Student: The binder covers a surface made mostly of beta strands, near the N terminus of an acyltransferase from Verrucomicrobiota.

The target sequence is MGDNGQCTIGDFTLLNGALIMAEDRIEIGSYCLVSWNVGLADSDFHPLEPAQRLIDAQALAPYFKNRPGRPTLKTAPVKICDNVWIGMNAVVTKSVEPNVVVAGNPATVVKQFDRRGHGVRRDEFHC

The starting minibinder, of 73 residues, is GYTVSATFGGQPQSMTLFGNDDPELEEELLKEFEEIIRTAKTDKERSEKLNELINKALRKGFYIMLSLFFPSN

This is the structural model for those sequences.
């Protein structure tokens, strides 16, 4: 529905059937693994306020005579930082810090990668 | 919409567009995807063109499902 969406995808990032629903901005960093059937969205796409819900329902009805315009969507940019692994079937609706695994709907951090192995730091992974 | 798929280096490369009922524009964008995969000469060129195409599709009101590897810029 939107015509203002933006998305950028960084180096060495793999997407496996990732659904991108960007109304504002979704940034995906470098060295990310987006597992199968992940959803990425920067909006709920529908209002919560009751009067707005009615207007939205009428606007979307294919047979409704004199359909109103859709209510303005609430959006917030989503930044998926470097070295993020998004588990299968996850739904990401908020920014994700670097060097983590997220899973679930909504996605939450379930593991943090060790950035200090054998005396080596990987400072290149950031937001 | 429909899906364009290709294999490059043993990895699936696919794009599906939906959410905008403009079949001529959809076909044009999907042909562009296939051409980028087939003809880009370097990983950097491919990544740049794919990011451009993704943004073009989003600005035209599509949503996108992608299976794709983004190599070095």
């Amino acid at each position: 529905m939107g015509d203002n969406g933006q998305c950028t995808i960084g180096d060495f990032t793999l997407l496996n059937g990732a659904l991108i629903m960007a109304e504002d901005r979704i940034e995906i960093g470098s060295y990310c693994l987006v597992s199968w059937n992940v959803g990425l969205a920067d909006s709920d796409f529908h209002p919560l306020e009751p009067a707005q819900r009615l207007i939205d329902a009428q606007a979307l009805a294919p047979y409704f005579k004199n359909r109103p315009g859709r209510p303005t969507l609430k959006t917030a940019p989503v930044k998926i930082c470097d070295n993020v692994w998004i588990g299968m079937n996850a739904v990401v609706t908020k920014s994700v810090e670097p060097n983590v695994v997220v899973a679930g709907n909504p996605a939450t951090v379930v593991k943090q990668f060790d950035r200090r192995g054998h005396g080596v730091r990987r400072d290149e992974f950031h937001c | 919409g429909y899906t364009v798929s290709a294999t490059f280096g043993g990895q699936p490369q696919s794009m599906t567009l939906f959410g905008n009922d403009d079949p001529e524009l959809e076909e044009e964008l999907l042909k562009e995807f296939e051409e980028i995969i087939r003809t880009a000469k370097t990983d950097k060129e491919r990544s740049e063109k794919l990011n451009e195409l993704i943004n073009k599709a989003l600005r035209k009101g599509f949503y996108i499902m992608l299976s794709l590897f983004f190599p070095s810029n």

How do they meet?

Tutor: The binder's third strand pairs with the target through backbone hydrogen bonds, and its second helix lies alongside. All structures, and all verdicts on binding, are computed rather than measured. Substitutions are always in the binder, and I mark target residues as such.

Student: Does Tyr63→Ile + Pro71→Arg strengthen binding?

Tutor: No, predicted binding stays about the same. Ile63 gives up tyrosine's hydrogen bond to target Glu23 and contact with target Phe45, reaching target Met1 and Leu19 instead. Arg71 replaces Ser72 against target Phe12. The starting design remains the reference, the best so far, on which each step builds.

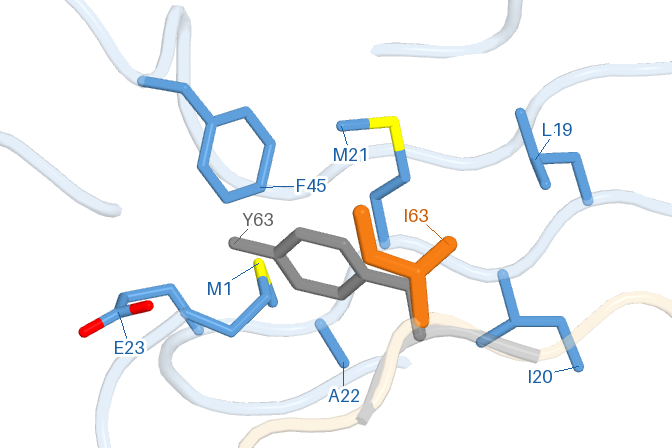
Tyr63→Ile, with the old side chain gray, the new one orange, and target residues including Met21, Glu23 and Phe45 blue. Only one of the repeated predictions is pictured each time, with dashes for its possible hydrogen bonds; the text goes by what most predictions agree on, which may be fewer bonds.

Student: How would you rate Ile64→Val + Phe69→Pro?

Tutor: Harmful, by the prediction, so the reference stands. Val64 keeps its backbone bond to target Ile20, but Pro69 loses the ring's packing against target Phe12, Thr13 and Leu14, and Phe70 loses its backbone bonds to the target. Proline, conformationally restricted and lacking an amide hydrogen, probably distorts the strand.

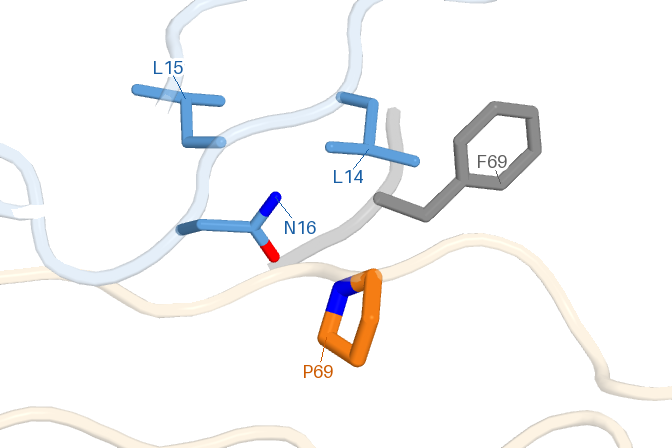
Phe69→Pro near target Leu14, Leu15 and Asn16, with the old binder laid onto the new pose.

Student: True or false: with Leu66→Asp + Pro71→Gln, the binder no longer binds as well as the reference.

Tutor: False; it is predicted to bind about as well. Asp66 retains the backbone bonds to target Gly17 and Ala18, which may explain why a charge is tolerated. Gln71 takes over Ser72's contact with target Phe12. Neither substitution is kept.

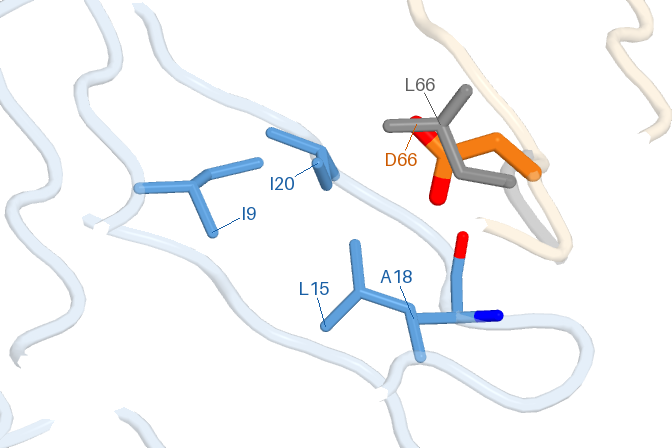
Leu66→Asp among target Ile9, Leu15, Ala18 and Ile20.

Student: Does Leu58→Ala + Met65→Arg impair binding?

Tutor: No, it improves predicted binding, and this becomes the reference. Ala58 loses contact with target Cys7 and Ala22, but both it and Arg59 gain backbone bonds to target Gly5, perhaps because a smaller side chain lets that loop approach. Arg65 trades contact with target Ala18 and Leu19 for a hydrogen bond to the backbone of target Gly17. Either substitution could be responsible.

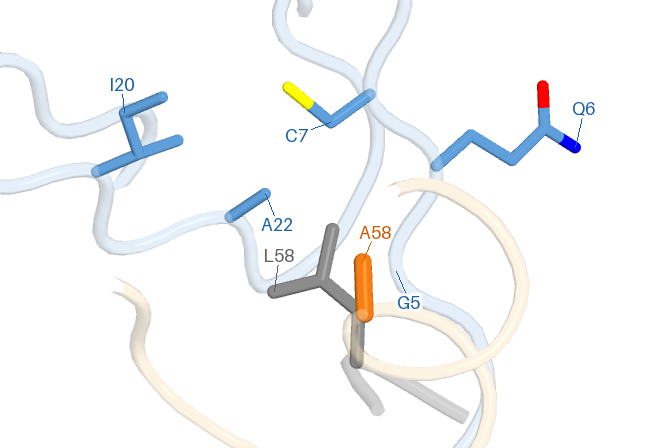
Leu58→Ala beside target Gly5, Gln6, Cys7 and Ala22.

Student: Would Arg65→Thr + Asn73→Lys hurt how the binder sticks?

Tutor: No, the prediction shows no real effect, and the reference stays. Thr65 still touches target Gly17, and Lys73 keeps its backbone bond to target Asp11. Each loses a side-chain hydrogen bond, so those bonds appear dispensable.

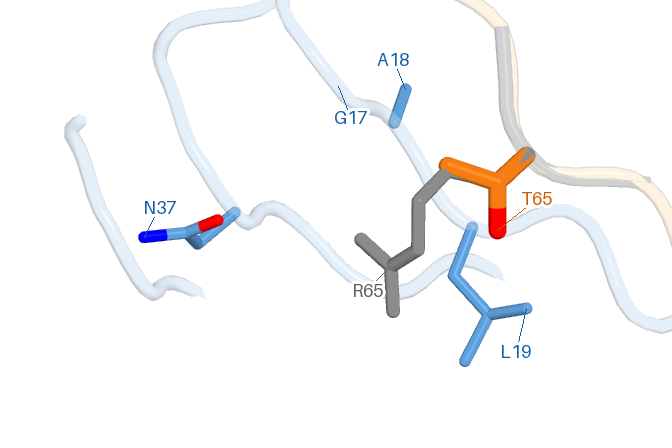
Arg65→Thr near target Gly17, Leu19 and Asn37.

Student: Does Ile64→Leu + Pro71→Arg bring a gain of affinity?

Tutor: Yes, computed affinity improves, and both enter the reference. Leu64 keeps the backbone bond to target Ile20. Arg71 lies against target Phe12, while Ser72 leaves that ring and bonds through its backbone to target Asp11. Arg71 also appears in the neutral first step, so I cannot credit it alone.

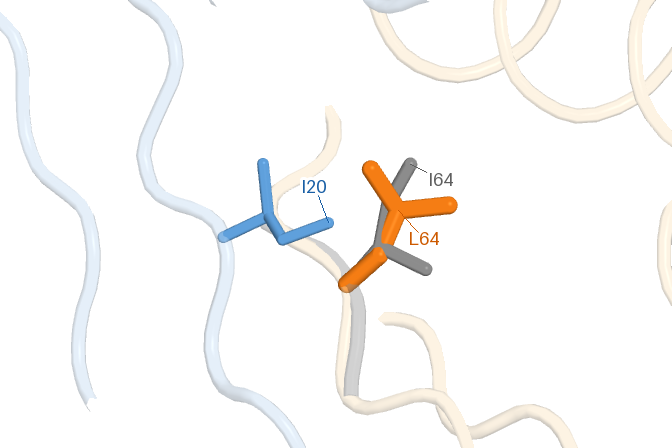
Ile64→Leu beside target Ile20.

Student: Does Tyr63→Arg + Leu64→Phe strengthen binding?

Tutor: No, modelled binding is about level, so neither is kept. Arg63 forms a salt bridge with target Glu23 but loses target Phe45, while Phe64 adds packing against target Cys7 and Ile20. The gains and losses may cancel.

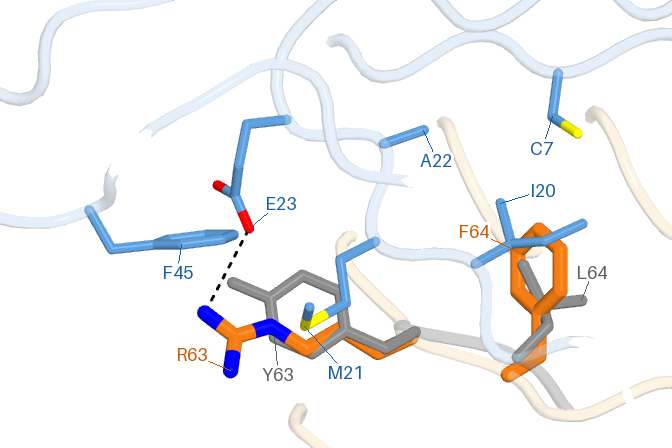
Tyr63→Arg + Leu64→Phe with target Cys7, Ile20, Glu23 and Phe45.

Student: Rate Phe8→Arg + Leu68→Ile as a modification.

Tutor: Neutral, according to the prediction, leaving the reference unchanged. Binder position 8 has no lasting contact with the target either way. Ile68 preserves the backbone bond to target Leu15, as one might expect of a residue well suited to strands.

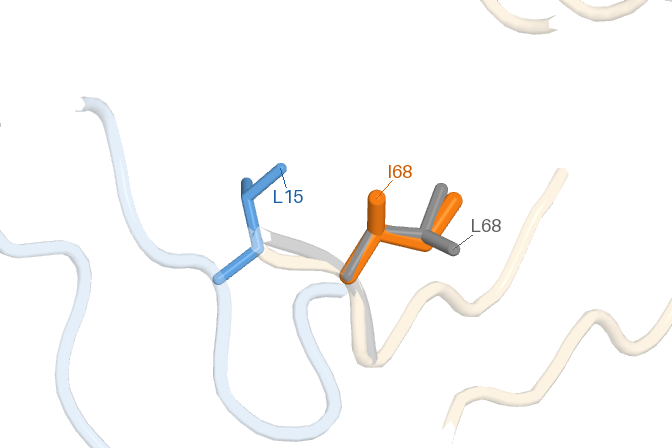
Leu68→Ile beside target Leu15.

Student: True or false: Arg59→Ile + Gly61→Ile binds less well than the reference.

Tutor: True, predicted binding is far weaker, and the pair is dropped. Ile59 touches target Asn4 but loses the backbone bond to target Gly5, and Tyr63 loses its hold on target Glu23. Ile61 finds no stable partner. The binder's loop may need glycine's unusual backbone angles, though this step does not separate the substitutions.

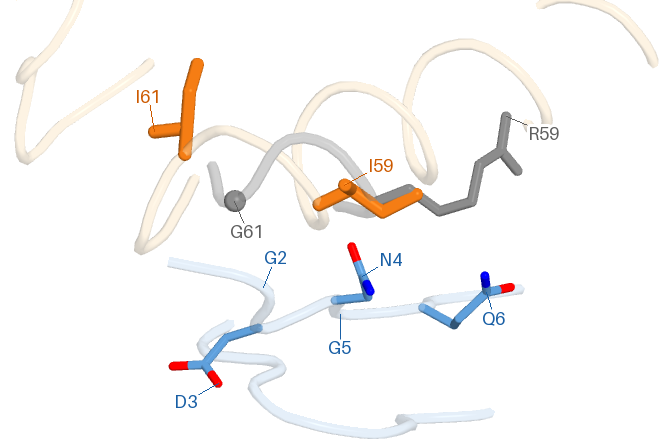
Arg59→Ile + Gly61→Ile near target Gly2 through Gln6.

Student: Does Asn20→Asp + Ser67→Pro impair binding?

Tutor: Yes, predicted binding is severely impaired, so the reference holds. Pro67 loses serine's hydrogen bond to the backbone of target Gly17, and Asp20 only grazes target Met1, where asparagine rests against it. Asn51 also loses its bond to target Ile9. Proline within the pairing strand is the likelier culprit.

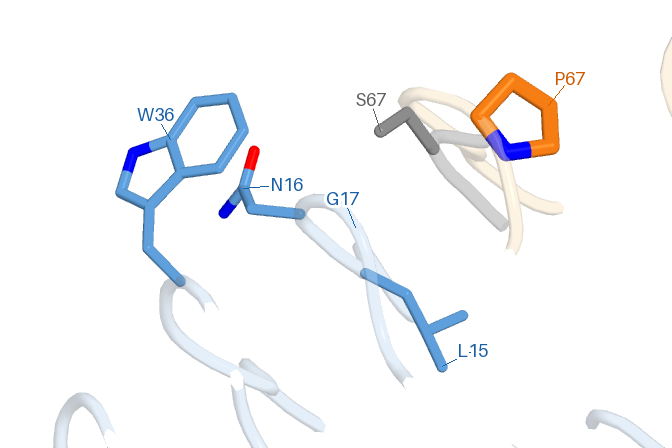
Ser67→Pro near target Leu15, Asn16, Gly17 and Trp36.

Student: Would Phe69→Val + Phe70→Met hurt?

Tutor: No, little effect is expected, and neither is adopted. Val69, like the reference's phenylalanine, only brushes target Thr13 and Leu14. Met70 preserves both the packing against target Ile9 and the backbone bonds to target Phe12 and Thr13, so neither ring seems essential.

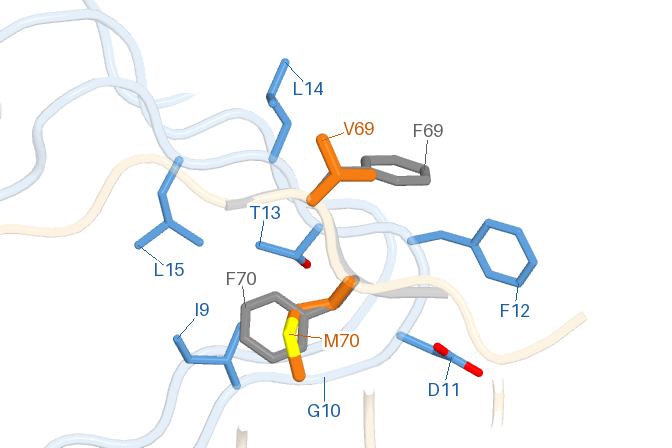
Phe69→Val + Phe70→Met along target Ile9 through Leu15.

Student: Is Leu66→Phe + Ser72→Arg a gain-of-affinity pair?

Tutor: No, computed affinity is essentially unchanged, as is the reference. Phe66 reaches beyond target Leu15 to target Ile9 and Ile20. Arg72 touches target Asp11 and Phe12 but gives up serine's hydrogen bonds to that aspartate, possibly offsetting the added packing.

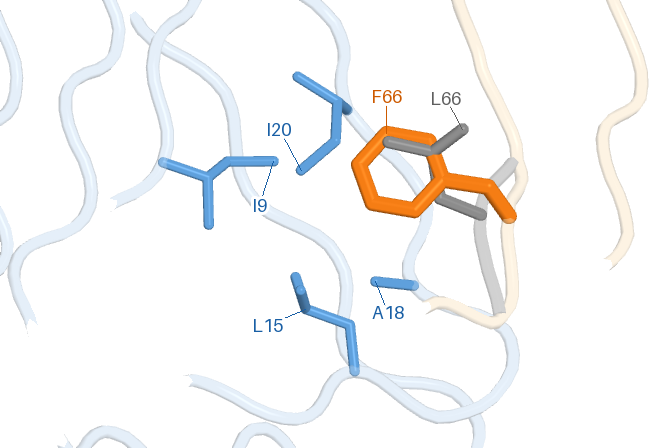
Leu66→Phe among target Ile9, Leu15, Ala18 and Ile20.

Student: Does Asn20→Leu + Tyr63→His strengthen binding?

Tutor: No, predicted binding stays about the same, and we keep the reference. His63, another polar ring, retains contact with target Met21 and Phe45 and the hydrogen bond to target Glu23. Leu20 lets go of target Met1 at no apparent cost.

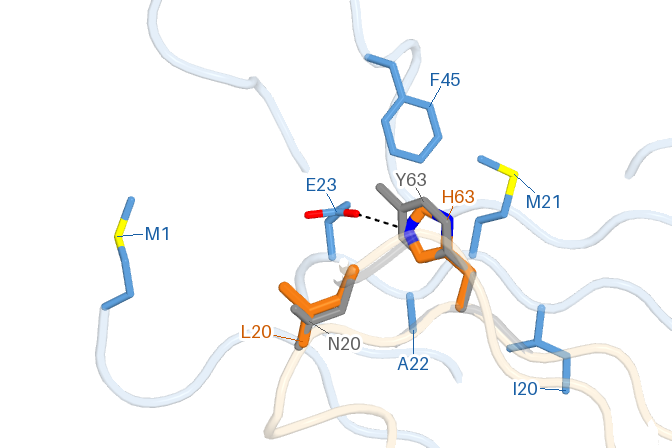
Asn20→Leu + Tyr63→His with target Met1, Met21, Glu23 and Phe45.

Student: How do you rate Leu66→Tyr + Ser67→Lys?

Tutor: Very harmful, by the prediction, so both are discarded. Tyr66 keeps its backbone bonds while shifting from target Leu15 to target Ile20. Lys67 loses serine's bond to target Gly17. Since position 66 tolerates aspartate and phenylalanine, I suspect the loss of that small hydroxyl side chain, though tyrosine may contribute.

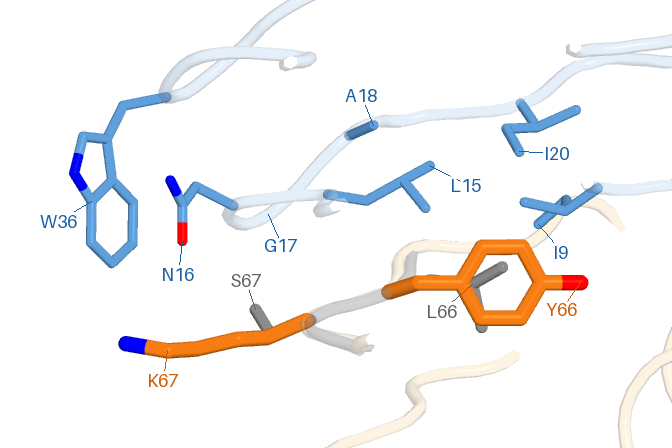
Leu66→Tyr + Ser67→Lys near target Leu15, Gly17, Ile20 and Trp36.

Student: True or false: with Phe18→Asn + Leu66→Val, binding falls below the reference.

Tutor: False; it is predicted to bind better, and becomes the reference. Asn18 gives up contact with target Leu19, Val66 keeps leucine's contacts, and Phe70 regains target Leu15. These contacts hardly explain the gain; valine's preference for strands is one possibility.

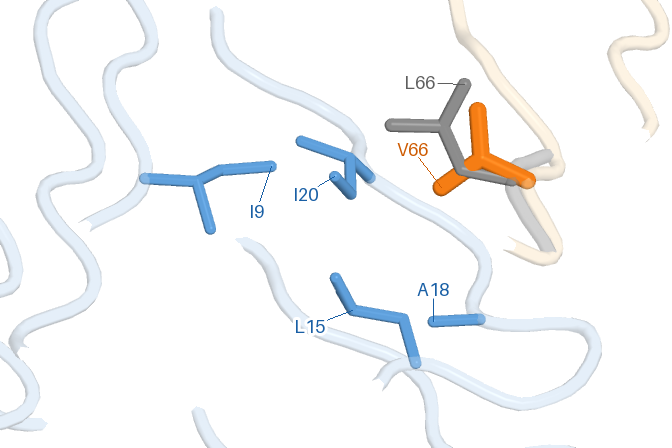
Leu66→Val among target Ile9, Leu15, Ala18 and Ile20.

Student: Does Asn51→Asp + Asn55→Tyr impair binding?

Tutor: Yes, predicted binding suffers greatly, and the pair is rejected. In the reference, these asparagines bond to the backbone of target Ile9 and Cys7, respectively. The variant cannot be placed reliably, so its contacts are unknown. Plausibly, aspartate lacks a needed hydrogen bond donor, or tyrosine is too bulky.

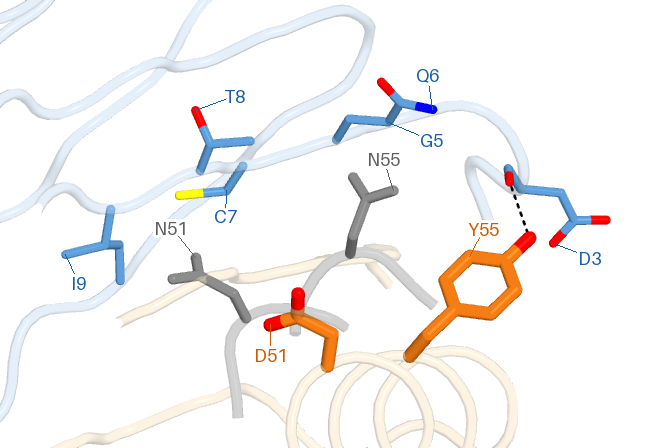
Asn51→Asp + Asn55→Tyr with target Cys7, Thr8 and Ile9.

Student: Would Leu64→Phe + Phe70→Val hurt how it sticks?

Tutor: No, no real effect is predicted, and the reference stands. Phe64 again adds contact with target Cys7 and Ile20. Val70 exchanges target Leu15 for target Gly10 and Asp11, but keeps its backbone bonds and its contact with target Ile9, which may matter more.

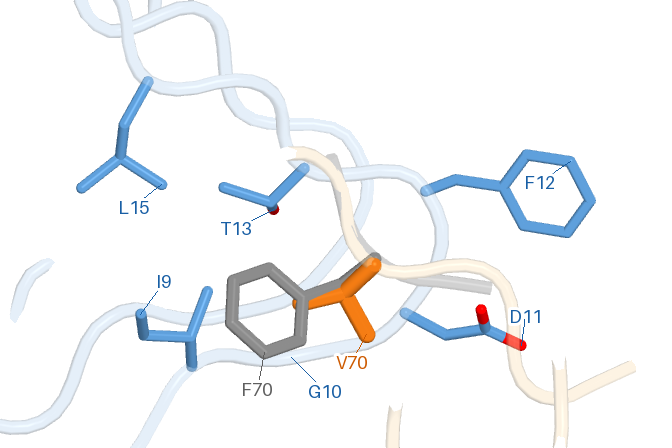
Phe70→Val near target Ile9, Gly10, Asp11 and Leu15.

Student: Does Arg59→Lys + Arg65→Met gain affinity?

Tutor: No, modelled affinity is about unchanged, so neither carries forward. Lys59 maintains the backbone bond to target Gly5. Met65 swaps hydrogen bonds to target Gly17 and Asn37 for nonpolar contact with target Ala18 and Leu19, apparently an even trade.

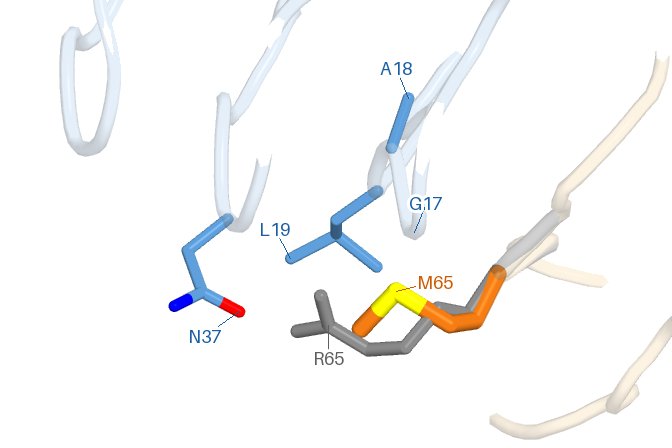
Arg65→Met beside target Gly17, Ala18, Leu19 and Asn37.

Student: Does Leu64→Val + Phe70→Leu strengthen binding?

Tutor: No, predicted binding gets weaker, and the reference stays. Val64 still bonds to target Ile20. Leu70 touches target Phe12 but loses its backbone pairing and its packing against target Ile9 and Leu15, suggesting that the strand's end peels away. Both steps containing Val64 show that lost pairing, so leucine may not be solely responsible.

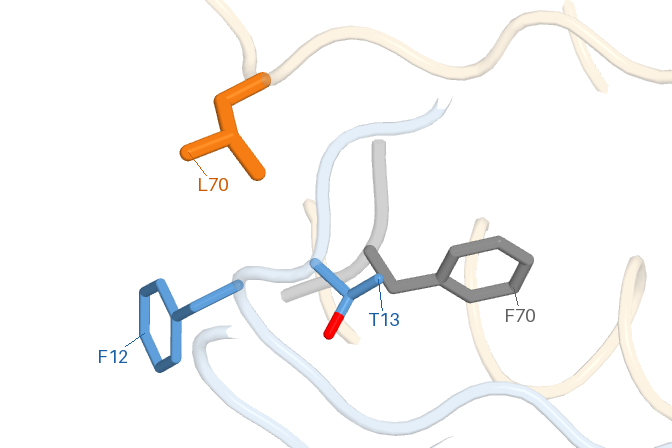
Phe70→Leu near target Phe12 and Thr13, with the old binder laid onto the new pose.

Student: Which design is best overall?

Tutor: The one carrying Phe18→Asn + Leu58→Ala + Ile64→Leu + Met65→Arg + Leu66→Val + Pro71→Arg. It is predicted to bind far better than the start, with a confidently modelled interface.

Its sequence is GYTVSATFGGQPQSMTLNGNDDPELEEELLKEFEEIIRTAKTDKERSEKLNELINKAARKGFYLRVSLFFRSN

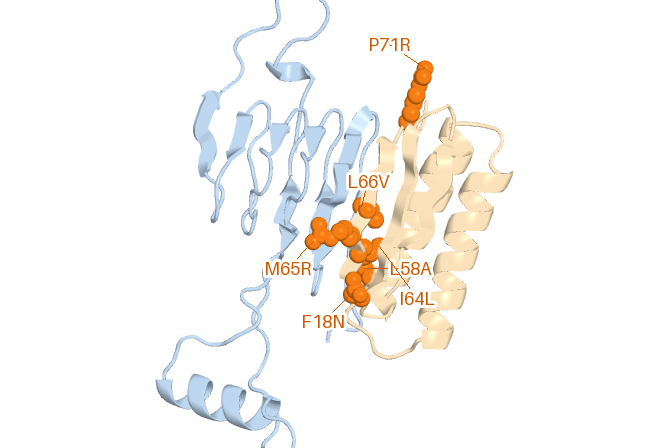
The final complex, with the target pale blue, the binder pale orange, and side chains that differ from the start as orange spheres.

Student: What does this target want from a binder?

Tutor: The predictions favor an intact strand, with binder positions 64, 66, 68 and 70 pairing with the target's backbone from Ile20 to Phe12. Hydrophobic side chains suit these positions, though extra bulk brings no evident gain. Position 70 accepts phenylalanine, methionine or valine against target Ile9, and position 67 favors a small serine bonding to target Gly17.

On the helix, they favor Asn51 and Asn55 bonding to the target's backbone, with a small Ala58 and, just beyond, a flexible Gly61 near the target's N-terminal loop. A polar ring at 63 suits target Glu23 and Phe45, and Arg71 suits target Phe12, though positions 63 and 65 accept varied chemistry.

They disfavor proline in the pairing strand, replacing Ser67 or both helix asparagines, isoleucines at 59 and 61, and Val64 with Leu70. Each warning rests on paired substitutions, so blame for any single residue remains an inference.